Side chains at the interface of a minibinder and a winged helix protein

Our target is a winged helix DNA-binding domain-containing protein. The site we are looking at is mostly helical, with some neighbouring loops, and it mixes hydrophobic side chains with polar and charged ones.

Here is the target sequence: MKNIISNINKAFDHRIRLGIMSVLMVNEYADFTTLKELLGATDGNIASHVKALEKADYIKVEKSFIDRKPNTRYSATKSGRQDFQKHIDAIENLLKKNYKKS

And here is the starting design, a minibinder of 91 residues: SPLKELLQIISFIAVFARVNVDSAVRFMLYLKRKSPRLFEILTKGPGVGKHIAAAFARNGVSKENARRVLDRMRDYFSEETKKNIEDFINQ

The two are predicted to dock like this:
Amino acid sequence: MKNIISNINKAFDHRIRLGIMSVLMVNEYADFTTLKELLGATDGNIASHVKALEKADYIKVEKSFIDRKPNTRYSATKSGRQDFQKHIDAIENLLKKNYKKS
Amino acid sequence: SPLKELLQIISFIAVFARVNVDSAVRFMLYLKRKSPRLFEILTKGPGVGKHIAAAFARNGVSKENARRVLDRMRDYFSEETKKNIEDFINQ
């Protein structure tokens, strides 16, 4: 069996992108403010990672209003959800292998 | 390393707990549903509670939010894990 780490999806190998997807797996939507708080980063830094995920077809960008203000919301696509779950499965298998050896 | 991957998951739980306790709980319950062995390690693994407490400290999780997470997930945590989180809350 090849090194199980080689099965880790590289799109999720960035802490910030993995964090964004984690939020979207458990919430139907997340707005920019929530993601900014999660990432602890500048607006530009958040925007670049969101753009990368959108380009990969892992998230959708939807416009809405919150308290009469325009707001941009993000949601996970089917492809994004499936590949995130594969990533979590890979982590689980890595931990399972390690426990069986001890 | 397996520990590095586990710590990454714990870090996201701590970040959620800082911002929105409901999101932290929902993420853990997502893991329970989709990756039950990972969930068992996360909640009952030896030494994991110390990593959870450290992640709460590092990420600025309030004592109030840590208690809310603990109370909502109490039945799933080992006694060791509960003790570690309570130690963080009570320091």
């Amino acid at each position: 069996m090849k090194n199980i780490i080689s099965n880790i999806n590289k799109a999720f190998d960035h802490r910030i992108r993995l964090g964004i997807m984690s939020v979207l797996m458990v919430n139907e939507y997340a707005d920019f403010t929530t993601l900014k708080e999660l990432l602890g980063a500048t607006d530009g830094n958040i925007a670049s990672h969101v753009k990368a995920l959108e380009k990969a077809d892992y998230i959708k960008v939807e416009k809405s209003f919150i308290d009469r203000k325009p707001n941009t919301r993000y949601s996970a696509t089917k492809s994004g959800r499936q590949d995130f779950q594969k990533h979590i499965d890979a982590i689980e298998n890595l931990l399972k292998k390690n426990y069986k050896k001890s | 390393s397996p520990l590095k991957e586990l710590l990454q998951i714990i870090s996201f739980i701590a970040v959620f707990a800082r911002v929105n306790v409901d999101s932290a709980v929902r993420f853990m319950l997502y893991l329970k549903r989709k990756s039950p062995r990972l969930f068992e390690i996360l909640t009952k693994g030896p030494g994991v509670g110390k990593h959870i407490a450290a992640a709460f400290a590092r990420n600025g999780v309030s004592k109030e939010n840590a208690r809310r997470v603990l109370d909502r997930m109490r039945d799933y945590f080992s006694e060791e894990t509960k003790k570690n989180i309570e130690d963080f809350i009570n320091q």

All the structures and binding outcomes you will meet are computed predictions, with no laboratory measurement behind them. Each variant is made from the best design so far, which we call the reference, and is compared with it. Mutations always belong to the binder.

We begin with Pro2Ile, Gln8Asn and Lys34Glu, and the predicted effect is negative. In the reference, Pro2 and Gln8 of the binder's first helix rest on the target, the proline against Leu94 and Asn98 and the glutamine against Leu18. Lys34, in the binder's second helix, meets target Gln85. The variant cannot be placed reliably, so we cannot tell which change matters.

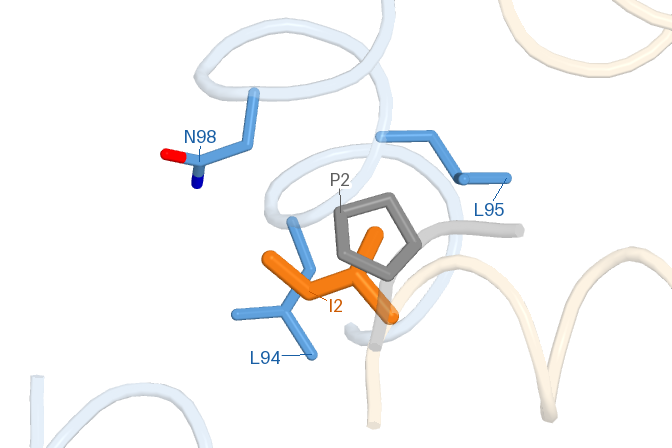
Pro2Ile beside target Leu94, Leu95 and Asn98, with the old side chain in gray, the new one in orange and target residues in blue. Here and below, any dashes link polar atoms that lie close in one sampled model; a bond that most other predictions lack is treated as absent in the text.

With Leu3Ser and Arg26Glu, predicted affinity is far lower. Binder Leu3 has no consistent partner, but Arg26, in the second helix, lies against target Val26 and hydrogen bonds to its backbone and to target Asn27. Glutamate cannot donate such bonds, which makes it the likelier culprit, although the variant yields no trustworthy complex to inspect.

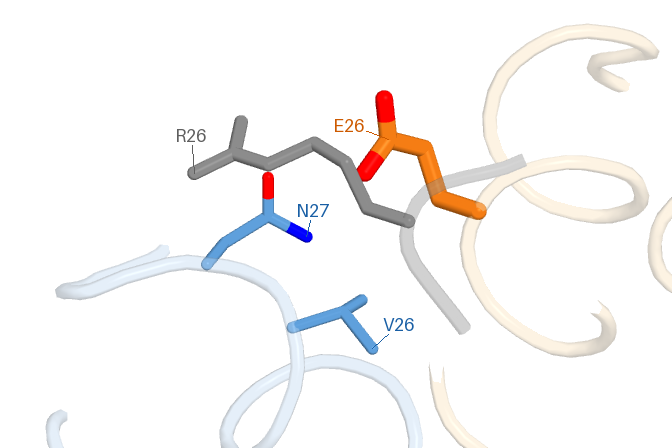
Arg26Glu with target Val26 and Asn27.

Val15Met, on its own, has a large positive predicted effect. The valine, in the first helix, touches target Leu38, whereas methionine reaches both Leu38 and Leu39. Binder Phe16 also picks up target Val26, and binder Pro46 picks up target Tyr99. A longer, flexible hydrophobic side chain seems to fill this leucine patch better. This variant becomes the reference.

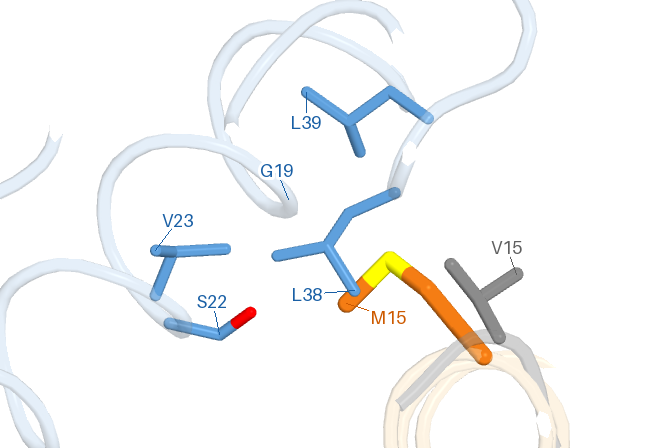
Val15Met among target Gly19, Ser22, Val23, Leu38 and Leu39.

At the binder's amino terminus, Ser1Trp lowers predicted affinity. The serine only grazes target Leu94, while tryptophan lies on target Leu95 and uses its backbone to hydrogen bond to target Asn98. Nearby binder residues gain contacts too, so the contacts do not explain the loss.

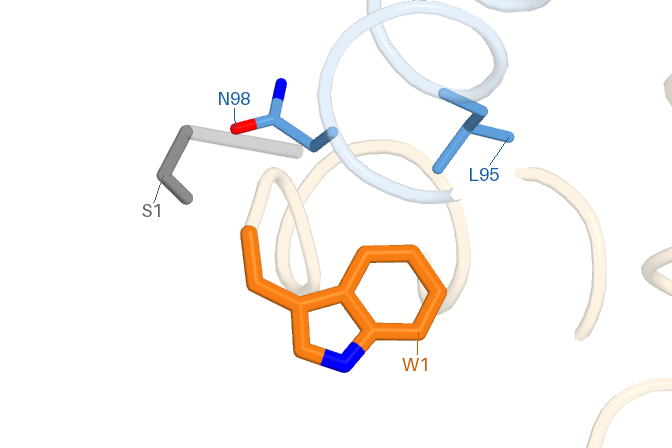
Ser1Trp near target Leu95 and Asn98, with the old binder superimposed on the new pose.

In the third helix we have Ile41Gln, and its predicted effect is strongly negative. Isoleucine sits against target Leu95 and Tyr99, and glutamine holds on to neither. Contacts shift elsewhere as well, with binder Leu6 leaving target Leu95 and binder Met15 leaving target Leu38. We can infer that a polar amide is a poor substitute on this hydrophobic patch.

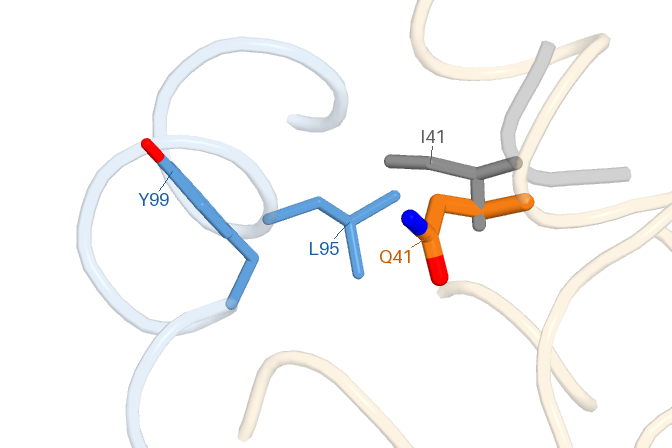
Ile41Gln with target Leu95 and Tyr99.

Ser11Asp and Phe12Val together give higher predicted affinity. In the first helix, the serine has no lasting contact, but aspartate forms a salt bridge with target Arg15. Valine covers target Leu18 and Gly19, as phenylalanine does, with less bulk. Binder Lys4 also gains a salt bridge to target Asp13, though binder Met15 slips off target Leu38. Charge pairing and a closer fit may both contribute, and both mutations are carried forward.

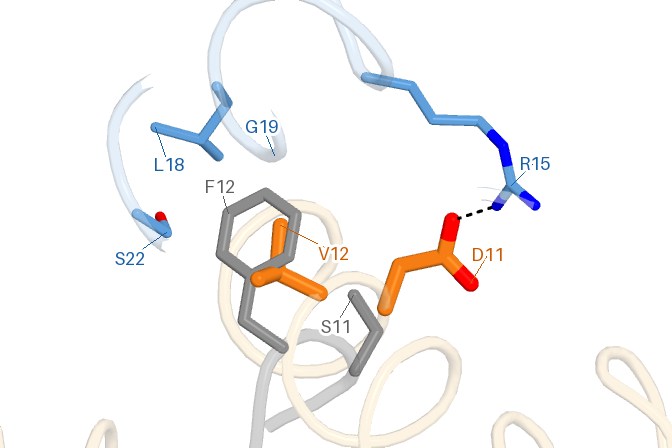
Phe12Val and Ser11Asp facing target Arg15, Leu18, Gly19 and Ser22.

Now take Val12Tyr with Ser35His, where predicted affinity is much lower. Tyrosine stays on target Leu18 and Gly19 and adds a hydrogen bond to the backbone of target Arg15. Histidine, in the loop after the second helix, turns glancing contacts into packing on target Gln85, Ile88 and Asp89, with a hydrogen bond to that aspartate. However, the bridge from binder Lys4 to target Asp13 disappears. Perhaps the ring displaces the first helix, but neither mutation is tested alone.

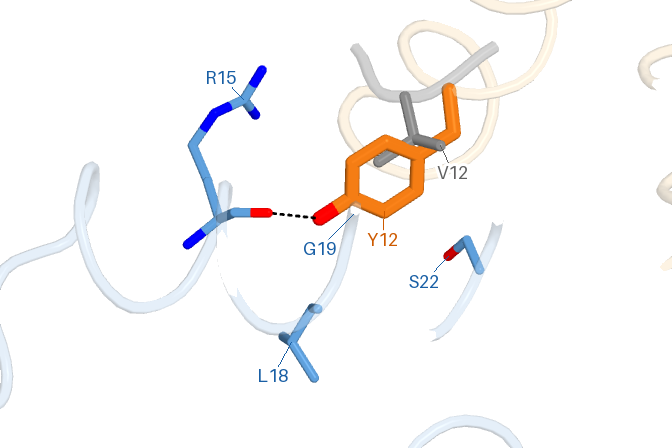
Val12Tyr beside target Arg15, Leu18, Gly19 and Ser22.

For Asp11Lys, Met15Arg and Pro36Asp, the predicted effect is large and negative. Lysine replaces the salt bridge to target Arg15 with a like charge. The binder's new arginine hydrogen bonds to the backbone of target Leu39 but gives up methionine's packing on target Arg15. Binder position 36 hardly engages the target in either form. Repulsion around the target's arginine is a reasonable reading.

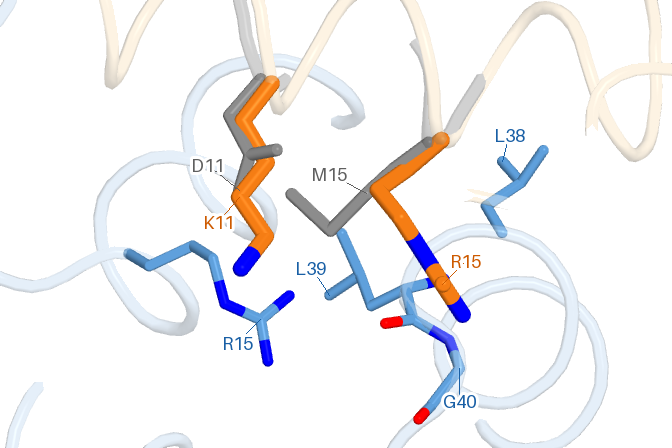
Met15Arg and Asp11Lys with target Arg15, Leu38, Leu39 and Gly40.

Pairing Val12Gln with Met15Phe leaves predicted affinity far lower. Glutamine trades target Leu18 for Ser22 and hydrogen bonds to the backbone of target Gly19, while phenylalanine keeps methionine's partners, target Arg15 and Leu39. Meanwhile binder Asp11 loses its salt bridge, and binder Arg18 its bond to the backbone of target Glu37. The bulkier pair may be pushing its neighbours out of position.

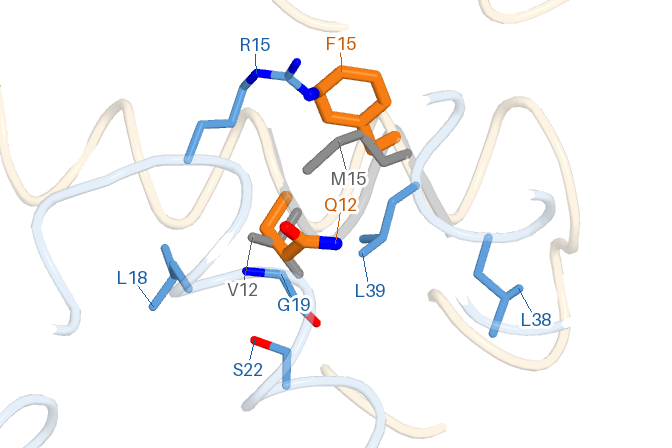
Val12Gln and Met15Phe against target Arg15, Leu18, Gly19, Ser22, Leu38 and Leu39.

Glu5Tyr, Lys34Met and Ser35Asn have a positive predicted effect. The glutamate, in the first helix, sits near the like charge of target Asp13. Tyrosine removes that charge, keeps target Ile8 and Ile91, and adds Leu94. Methionine stays on target Gln85, and asparagine hydrogen bonds to target Asp89 while leaning on Glu92. Some hydrogen bonds go, including that from binder Tyr30 to target Gln85. Less repulsion and broader packing plausibly compensate, but the credit belongs to the set, which enters the reference whole.

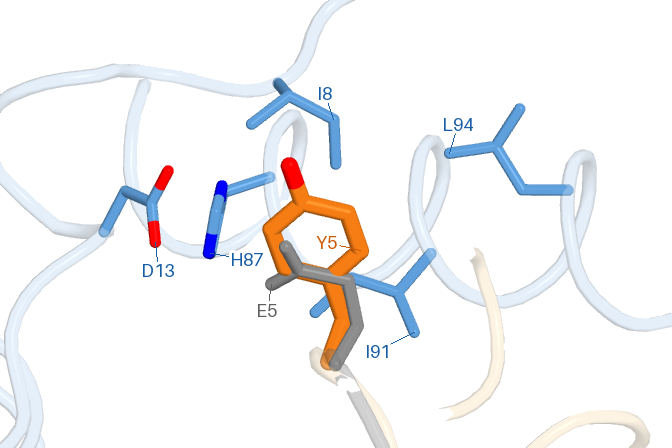
Glu5Tyr among target Ile8, Asp13, His87, Ile91 and Leu94.

Leu38Val leaves predicted affinity about the same. This leucine, in the binder's third helix, rests on target Glu92. Valine keeps that contact and adds target Ile88, which binder Leu31 lets go. A smaller hydrophobic residue appears to be tolerated, and the reference keeps its leucine.

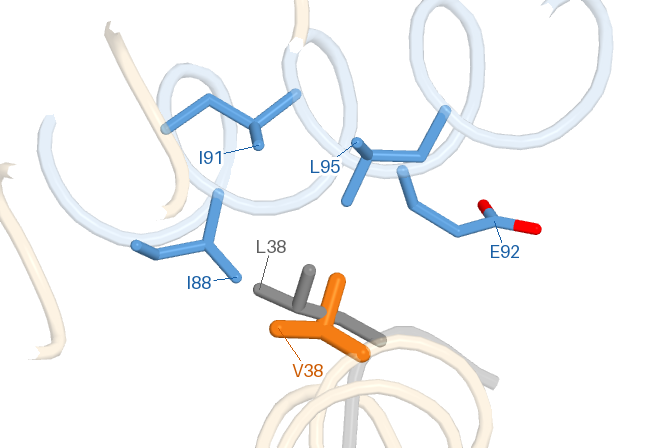
Leu38Val with target Ile88, Ile91, Glu92 and Leu95.

When Gln8His, Arg26Val and Leu38Arg come together, the predicted effect is strongly negative. In the reference, the glutamine hydrogen bonds to target Asp13, the arginine to target Val26 and Asn27, and the leucine touches target Glu92. No dependable arrangement emerges for the variant. As before, this accompanies the removal of binder Arg26, which is suggestive, although the other mutations could be responsible.

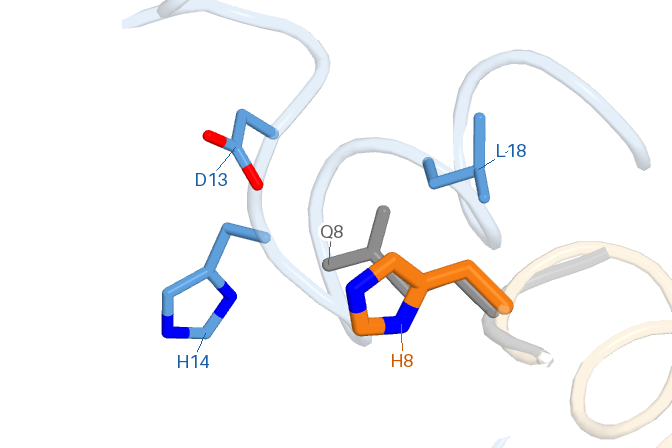
Gln8His near target Asp13, His14 and Leu18, with the variant superimposed on the earlier design's pose.

The predicted effect of Lys4Arg with Pro46Asp is roughly neutral. Arginine preserves the salt bridge to target Asp13, though it approaches the positive charge of target Lys10. In the loop after the binder's third helix, aspartate merely brushes target Tyr99, where proline lies against it. Both positions seem to allow some latitude, and the reference stands.

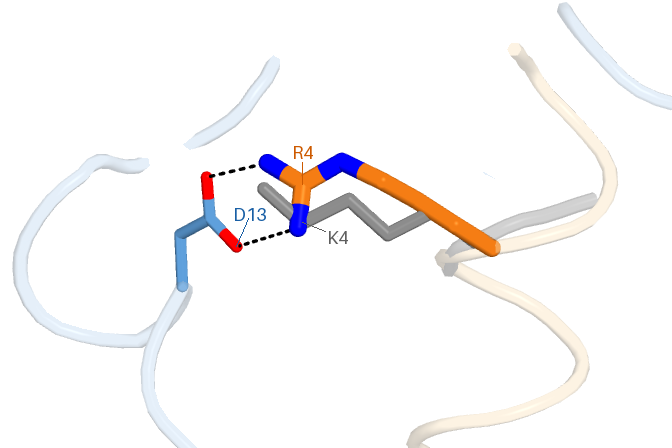
Lys4Arg with target Asp13.

With Arg18Lys and Tyr30Ala, predicted affinity is essentially unchanged. Lysine drops the hydrogen bond to the backbone of target Glu37. Alanine, in the second helix, gives up nearly all of tyrosine's packing on target Met25, Val26 and Phe84. New contacts may make up the difference, as binder Val19 meets target Glu37 and binder Met34 reaches target Phe84. Neither mutation is kept.

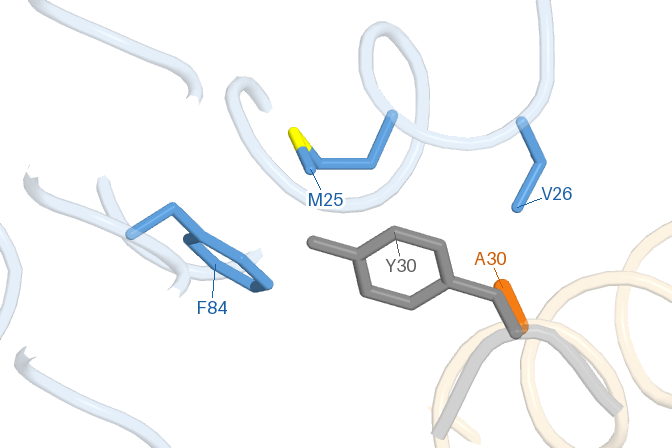
Tyr30Ala beside target Met25, Val26 and Phe84.

Phe27Tyr and Leu38Lys lower predicted affinity sharply. The phenylalanine, in the second helix, touches target Ser22, Val26 and Phe84. Tyrosine adds a hydrogen bond to that serine but loses target Phe84. Lysine keeps target Glu92 and reaches Ile91, while binder Ile9 comes off target Ile91 and binder Leu31 off target Ile88. Placing a hydroxyl and a charge among hydrophobic residues probably costs more than the new bond returns.

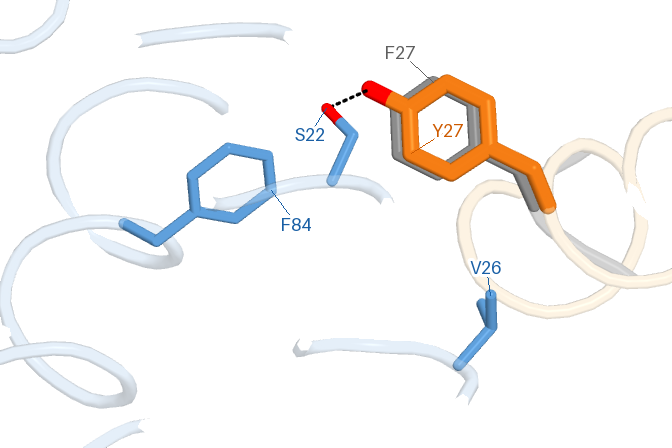
Phe27Tyr with target Ser22, Val26 and Phe84.

Combining Leu3Met, Met15Trp and Leu38Asn has a large negative predicted effect. Binder position 3 remains at the fringe. Tryptophan adds target Gly19 to methionine's partners, and asparagine, still on target Glu92, hydrogen bonds to its backbone and that of target Ile88. Yet binder Val12 loses target Gly19, and binder Phe27 loses target Phe84. Crowding by the ring or the amide's polarity could be at fault.

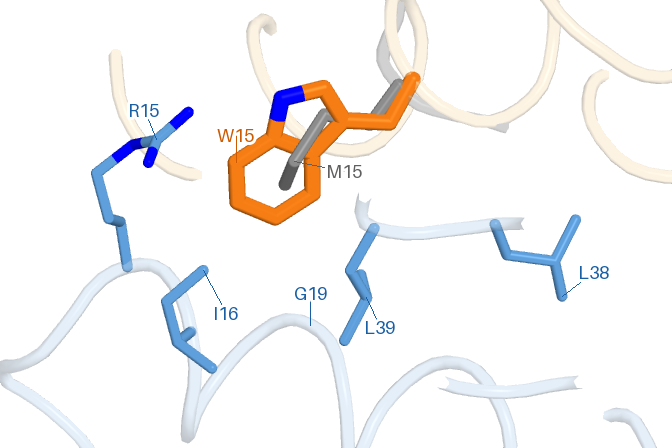
Met15Trp among target Arg15, Ile16, Gly19, Leu38 and Leu39.

The best design overall therefore carries Glu5Tyr, Ser11Asp, Phe12Val, Val15Met, Lys34Met and Ser35Asn. Its predicted affinity is far higher than the starting design's, and its interface is modelled with confidence.

Here is its sequence: SPLKYLLQIIDVIAMFARVNVDSAVRFMLYLKRMNPRLFEILTKGPGVGKHIAAAFARNGVSKENARRVLDRMRDYFSEETKKNIEDFINQ

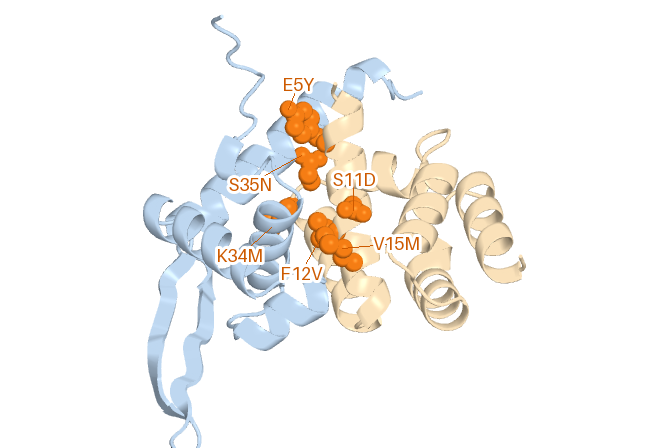
The whole final complex, with the target in pale blue, the binder in pale orange and side chains that differ from the start as orange spheres.

So what does this target want? Most clearly, the predictions favor methionine at binder position 15, beside target Leu39, and a hydrophobic residue such as isoleucine at position 41, against target Tyr99. Single mutations support both. On the less direct evidence of combined mutations, they favor a binder with tyrosine at 5, a compact valine at 12, phenylalanine at 27, methionine at 34 and an aliphatic residue at 38. Around that packing they favor matched polar partners: binder Asp11 for target Arg15, a positive residue at 4 for target Asp13, binder Arg26 for target Val26 and Asn27, and binder Asn35 for target Asp89.

The predictions disfavor tryptophan at binder position 1 and glutamine at 41. In company with other mutations, they also disfavor positive charge at 11 or 15, aromatic rings at 15, tyrosine or glutamine at 12, and polar or charged residues at 38. Several of these add hydrogen bonds and still lower predicted affinity, so weigh each new contact against what its neighbours give up.